# A minibinder against a carboxypeptidase regulatory-like domain

The target was a carboxypeptidase regulatory-like domain-containing protein from Terriglobus roseus, possibly a single domain of it.

Target sequence: MAQQVGPPTGGTSWGLGRGGVSGNEKYLPPPTMRAVQGVVQNSKGEVIKGAMVYLKNERTSKLQSVSVDETGKFRFVQVPLKDDFKLWAQAADKKSPEKVISSFDTKTEVTRDLKVE

Starting binder, 75 residues: QLSIKTLKIYLRLRRMIDQLIERYKKKGGQEAEKNIKKLKFYKMVKDDGMENPDSYDDKEIQMIQNKIEELKNKL

In silico complex, binder last:
């Protein structure tokens, strides 16, 4: 039986955000969000300045985008674990192959490297 | 990379997915089209696992297989 930690109603053993004592691990809710990160490179392994990375929610069709930093890295945060996504990069007129971020993946930190040719 | 055991599992999943897509194509209809779309997505997930060995552990691979079996049972 899954337990939900609702709003506090009292007692010293509760604490969403306040009572992170060692005895609470069995009652913490499972994570619902993840980070998706990686690097964007060309076929030579070089960083691509100005690359954009897109993350599409396959249920809602909503599209998020971020630009890579100066080292070619990108990061999306608060990506729902329950949803499936497609992830790709674009630089100029070129698009990387699409990669999947699936709801089968239970990790809260997901790394996918993207290659634009 | 992938262990031989894990690779054999992914290759079996590929075969199951391809066979189920063909069976749903023969069945036809809106519901079959929805299930074909799910199976095509599971094929992408399997390809991701084969290309990126760290993507899925044994539990997660079993969950993928269970979802494919659900679609087999709906035929």
């Amino acid at each position: 039986m899954a337990q939900q930690v609702g709003p506090p109603t009292g007692g010293t053993s509760w604490g969403l955000g306040r009572g992170g004592v060692s005895g609470n691990e069995k009652y913490l809710p499972p994570p619902t969000m993840r980070a998706v990160q990686g690097v964007v490179q060309n076929s030579k392994g070089e960083v691509i300045k100005g690359a954009m990375v897109y993350l599409k929610n396959e249920r809602t069709s909503k599209l998020q985008s971020v630009s890579v930093d100066e080292t070619g890295k990108f990061r999306f945060v608060q990506v729902p674990l329950k949803d499936d996504f497609k992830l790709w990069a674009q630089a100029a007129d070129k698009k990387s192959p699409e990669k999947v971020i699936s709801s089968f993946d239970t990790k809260t930190e997901v790394t996918r490297d993207l290659k634009v040719e | 990379q992938l262990s031989i055991k894990t690779l054999k599992i992914y290759l079996r999943l590929r075969r199951m997915i391809d066979q189920l897509i063909e069976r749903y194509k023969k069945k036809g209809g809106q519901e079959a089209e929805k299930n074909i779309k799910k199976l095509k997505f599971y094929k992408m997930v399997k390809d991701d696992g084969m290309e990126n060995p760290d993507s899925y552990d044994d539990k997660e691979i079993q969950m993928i297989q269970n979802k494919i079996e659900e679609l087999k049972n709906k035929l």

The site combined strand residues, including K86, V100 and R112, with loop residues, including D84, S102 and F104 through K107. The binder met it with its second helix, its third helix and the loop between them. Nothing was assayed: all structures and effects on binding were a model's predictions. Each trial was compared with the reference, the best design up to that point.

## The helices and the target's F104 loop

Trial 1 combined F to Q at position 41, D to N at position 48 and E to Y at position 60. The predicted effect was much weaker binding. The binder's F41 had rested against the target's D84, V100 and S102, its D48 had formed a salt bridge with R112, and its E60 had hydrogen-bonded to T106. The variant had no reliable placement, and no single mutation could be blamed.

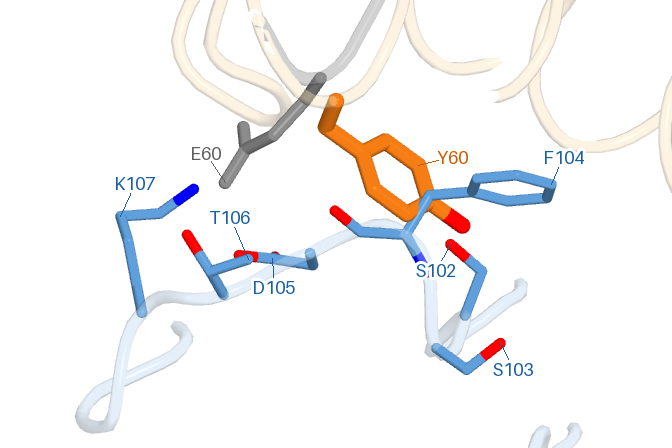
E to Y at position 60, overlaid on the earlier pose near target F104 to K107, with the old side chain gray, the new orange and target residues blue. The close-ups each come from a single predicted structure, whose polar contacts are dashed; a bond that most other predictions lack is treated as absent in the text.

Carrying I to L at position 4, the binder of trial 2 was about unchanged in predicted binding. Neither side chain, in the first helix, kept steady contact with the target. The starting design remained the reference.

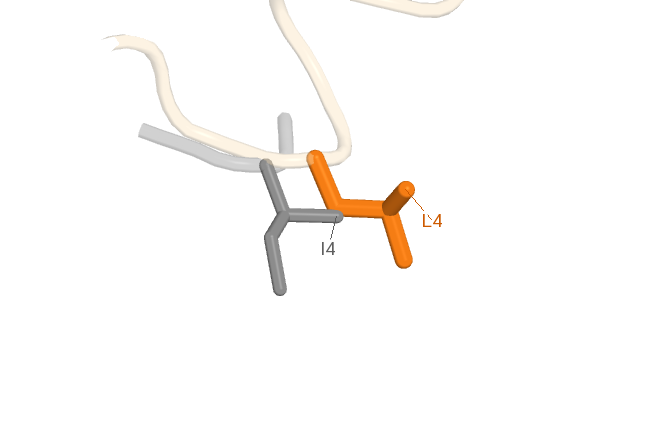
I to L at position 4, with no target residue close enough to draw.

With M to Q at position 63, trial 3 gave a binder predicted to be superior. Methionine in the third helix had only grazed the target's F104, whereas glutamine lay against it, perhaps because an amide suits a ring partly exposed to water. The binder's M44 and V45 also gained contact with target E98 and S102, respectively. This became the reference.

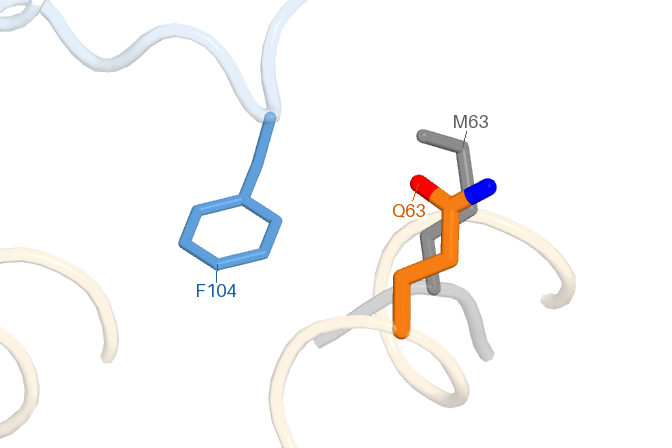
M to Q at position 63 beside target F104.

Trial 4 introduced V to S at position 45, S to Y at position 55 and I to W at position 64, and predicted affinity fell sharply. The binder's V45 and I64 had both touched target F104, and the backbone of its S55 had bonded to K107. Lost nonpolar contact or added bulk might explain why no dependable pose emerged.

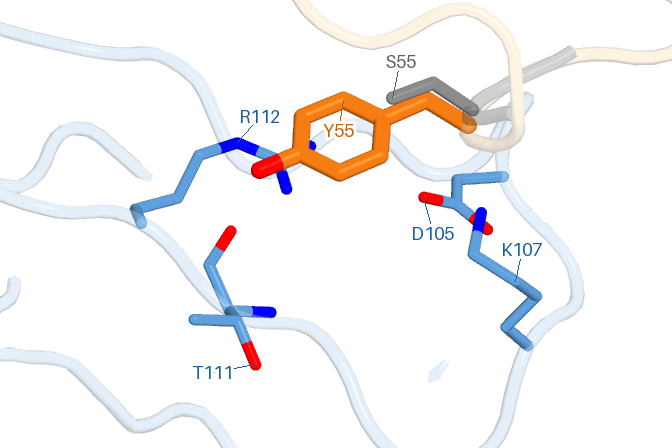
S to Y at position 55, overlaid on the earlier pose near target D105, K107 and R112.

Computed binding after K to E at position 72, in trial 5, was about the same. Neither residue at this third-helix position engaged the target steadily, which probably made the charge reversal tolerable. It was not kept.

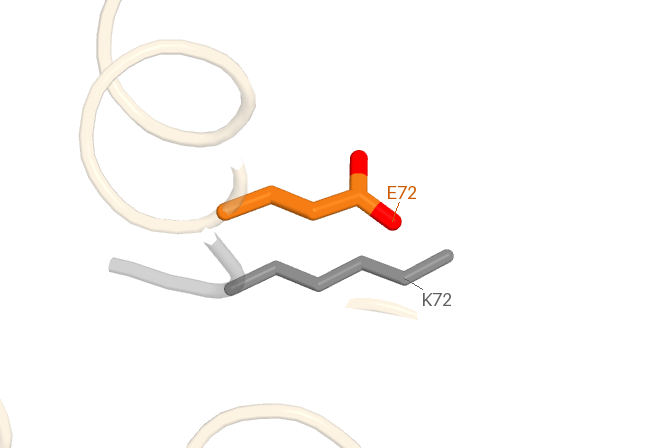
K to E at position 72, with no target residue within drawing range.

## The second helix and the connecting loop

In trial 6, M to Y at position 44, D to L at position 48 and S to K at position 55 were predicted to give far weaker binding. The binder's M44 had lain across target K86, E98 and V100, and leucine could not replace the salt bridge from binder D48 to target R112. With no credible pose, the three effects could not be separated.

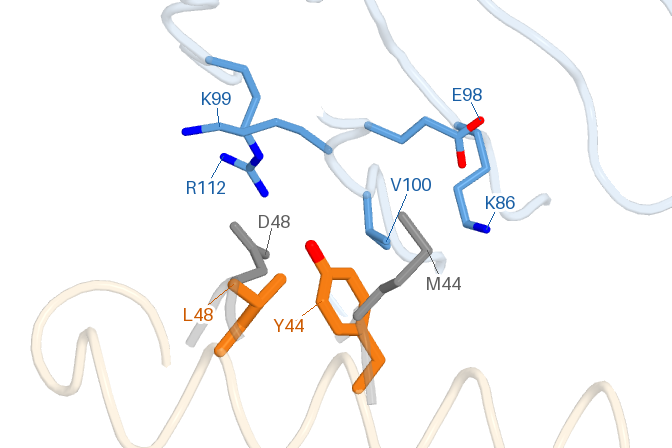
M to Y at position 44 and D to L at position 48 near target K86, V100 and R112.

Carrying I to L at position 4, F to Y at position 41 and E to Q at position 60, the binder of trial 7 was greatly improved in predicted binding. Its Y41 kept contact with target D84 and V100 and added a hydrogen bond to D84. Its Q60 lay against F104 and T106, giving up glutamate's hydrogen bond to T106 but removing a negative charge near target D105. The binder's S55 now bonded to D105, and its N52 touched R112. L4 stayed out of the interface. All three mutations passed into the new reference.

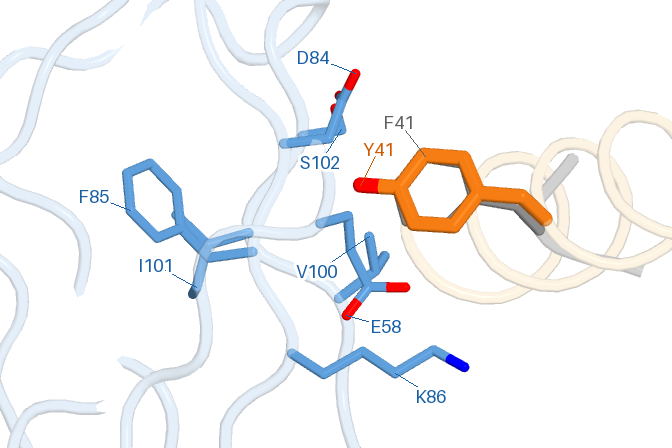
F to Y at position 41 among target D84, V100 and S102.

With Y to F at position 41, trial 8 produced a predicted inferior binder. The ring still met target D84 and V100, but the hydrogen bond to D84 vanished, suggesting that the hydroxyl had contributed to the preceding gain. Tyrosine stayed.

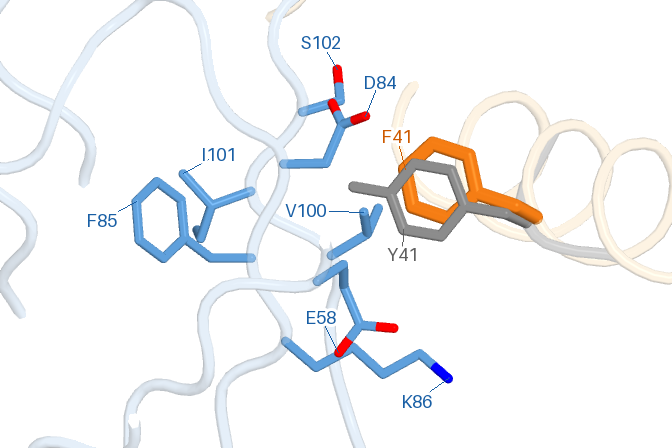
Y to F at position 41 beside target D84 and V100.

When trial 9 changed S to V at position 55, modelled affinity fell. This loop serine had hydrogen-bonded to target D105 and R112 and, through its backbone, to T106. Valine, lacking a hydroxyl, merely leaned on D105, while its backbone bonded to K107 instead. The binder's Y41 also lost its bond to D84. Serine was retained.

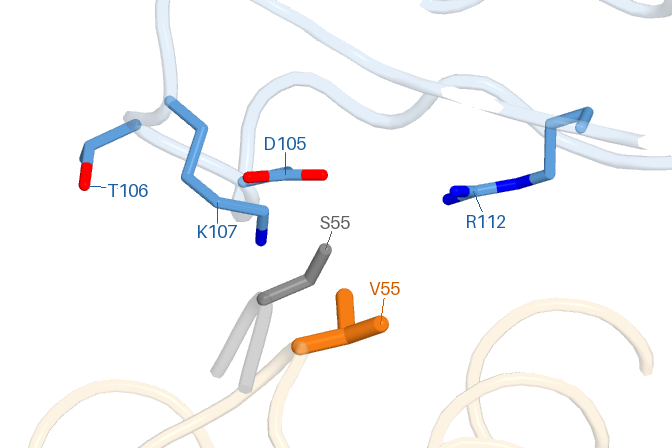
S to V at position 55 near target D105, T106, K107 and R112.

## Around the target's F104 and V100

Trial 10 made Y to N at position 56, Q to W at position 60 and Q to I at position 63, after which predicted binding was much weaker. All three original residues had touched target F104, and Y56 had also hydrogen-bonded to S102. Reshaping this cradle so extensively may explain the lack of a trustworthy pose.

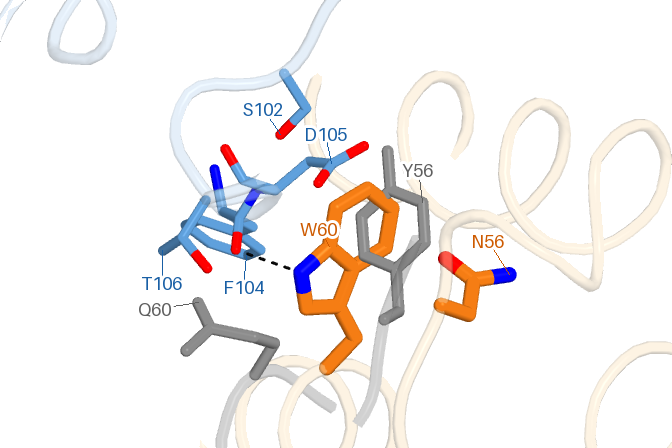
Y to N at position 56 and Q to W at position 60 near target S102, F104 and T106.

In trial 11, Y to F at position 41, Y to H at position 42 and E to N at position 51 left predicted binding neither stronger nor weaker. The bond to target D84 disappeared, the binder's H42 scarcely reached F104, and its N51 lost a marginal contact with K99. These contacts did not explain why the loss seen in trial 8 failed to recur. The reference stood.

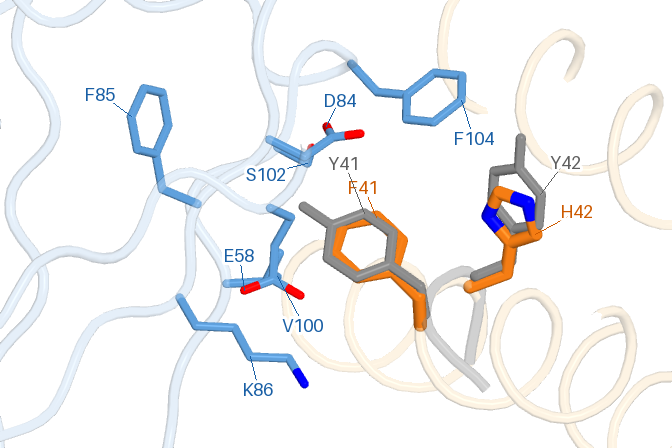
Y to F at position 41 and Y to H at position 42 near target D84, V100 and F104.

Carrying M to E at position 44, the binder of trial 12 was essentially unchanged in computed binding. Glutamate still touched target V100 and formed a salt bridge with K86, perhaps offsetting methionine's lost contacts with E98 and K99. The mutation was not adopted.

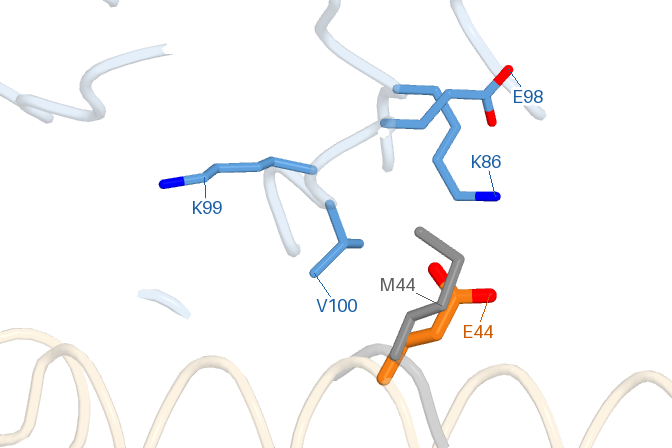
M to E at position 44 beside target K86, E98, K99 and V100.

With Y to Q at position 41, trial 13 yielded a binder predicted to be far inferior, with no settled pose. Glutamine can donate hydrogen bonds but lacks the ring that had covered target D84 and V100. Since phenylalanine had cost less, the ring appeared to matter more than the hydroxyl.

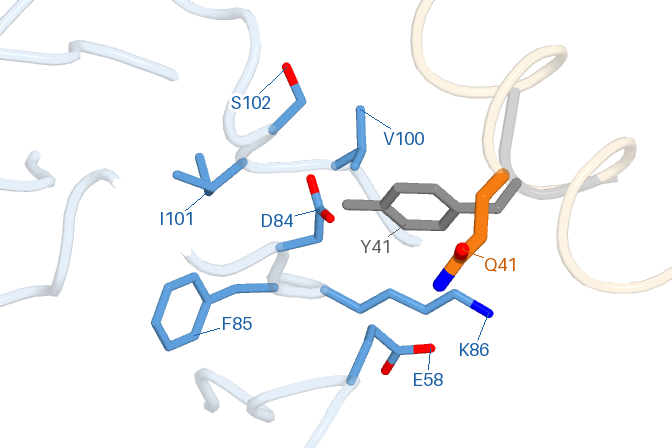
Y to Q at position 41, overlaid on the earlier pose near target D84 and V100.

## The connecting loop and its flanking helices

When trial 14 changed S to K at position 55, predicted affinity dropped steeply and no reliable pose remained. A long, positive side chain probably fitted poorly where serine had bonded to target D105 and R112, and it risked repulsion from R112 and K107. Together with the valine result, this pointed to a small polar residue.

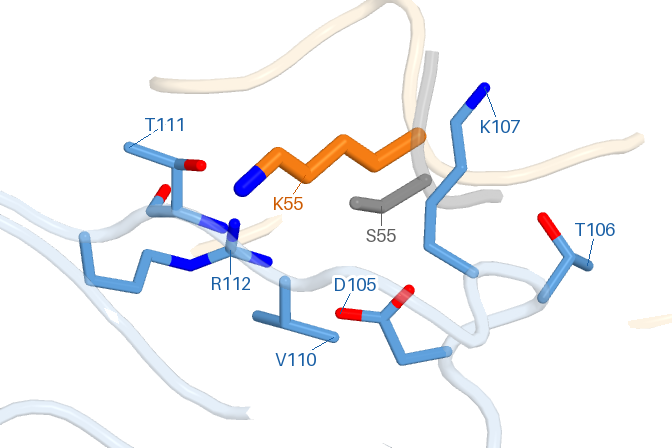
S to K at position 55, overlaid on the earlier pose near target D105, K107 and R112.

Modelled binding after D to R at position 54, S to R at position 55 and Y to W at position 56, in trial 15, was much weaker. The binder's D54 had only brushed target T106 and K107, but S55 and Y56 had supplied hydrogen bonds. Added bulk and positive charge plausibly disturbed the loop, though the pose was too uncertain to tell.

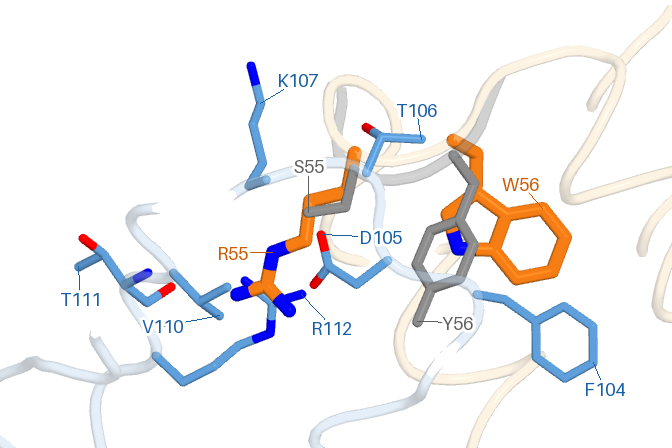
S to R at position 55 and Y to W at position 56, overlaid on the earlier pose near target F104, D105 and R112.

Trial 16 brought together Y to F at position 41, K to T at position 46 and Q to E at position 60, and the computed effect was far weaker binding. Position 46 made no steady target contact in either form. The binder's E60 hydrogen-bonded to target T106 and its E51 paired with K99, but the bonds from position 41 to D84 and from S55 to D105 were lost.

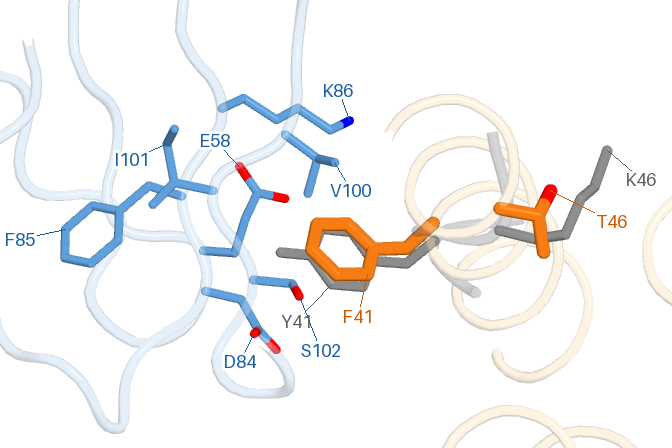
Y to F at position 41 and K to T at position 46, with target D84, V100 and S102.

Carrying D to N at position 54, Q to Y at position 60 and I to L at position 64, the binder of trial 17 was severely impaired in predicted binding and could not be placed with confidence. Its Q60 and I64 had both bordered target F104. Every variant with a ring at position 60 fared this way, suggesting crowding, although each carried other mutations.

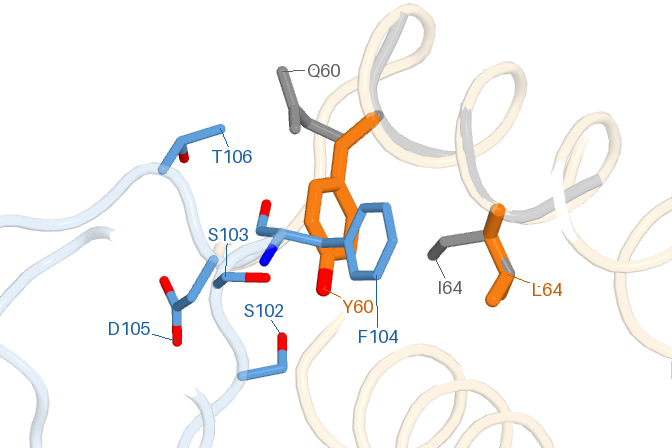
Q to Y at position 60 and I to L at position 64, overlaid on the earlier pose near target F104 and T106.

With Y to F at position 41, M to I at position 50 and Q to E at position 60, trial 18 gave a binder expected to be far inferior. Position 50 stayed off the interface, and the bonds to target D84 and D105 were lost as in trial 16. Both results exceeded the loss from phenylalanine alone, casting suspicion on glutamate near the acidic D105 without isolating it.

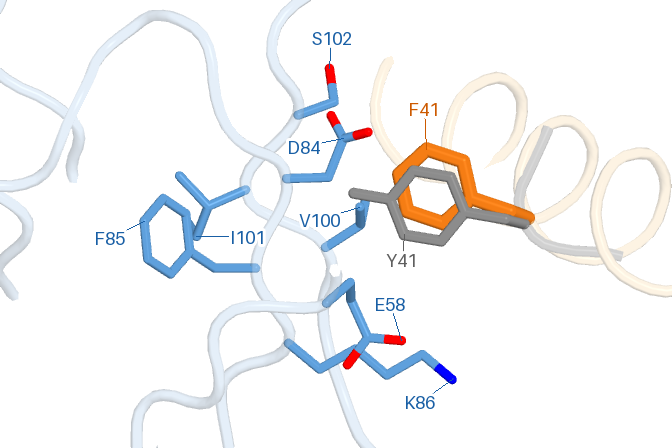
Y to F at position 41 with target D84, V100 and S102.

## The interface as a whole

The best design came from trial 7 and was predicted to bind far better than the start. It carried L4, Y41, Q60 and Q63.

Final sequence: QLSLKTLKIYLRLRRMIDQLIERYKKKGGQEAEKNIKKLKYYKMVKDDGMENPDSYDDKQIQQIQNKIEELKNKL

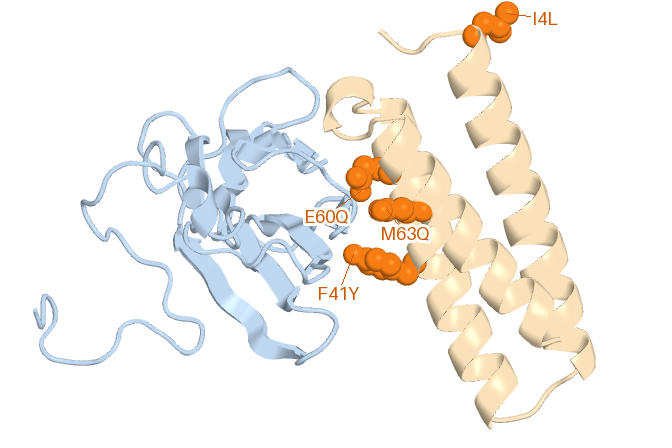
The final complex, with the target pale blue, the binder pale orange and side chains that differ from the start as orange spheres.

The predictions favored an aromatic ring at binder position 41 against target V100, preferably tyrosine bonding to D84, and a small hydroxyl-bearing residue at position 55, between target D105 and R112. Around target F104 they favored glutamine at position 63 and, less certainly, at position 60. The binder's Y42, Y56 and I64 completed that cradle, its V45 covered V100 and its D48 paired with R112, though none of these was tested alone. Position 44 accepted methionine or glutamate beside target K86.

The predictions argued against removing the ring at position 41, against valine or long positive residues at position 55 and, from combined mutations only, against aromatic or acidic residues at position 60.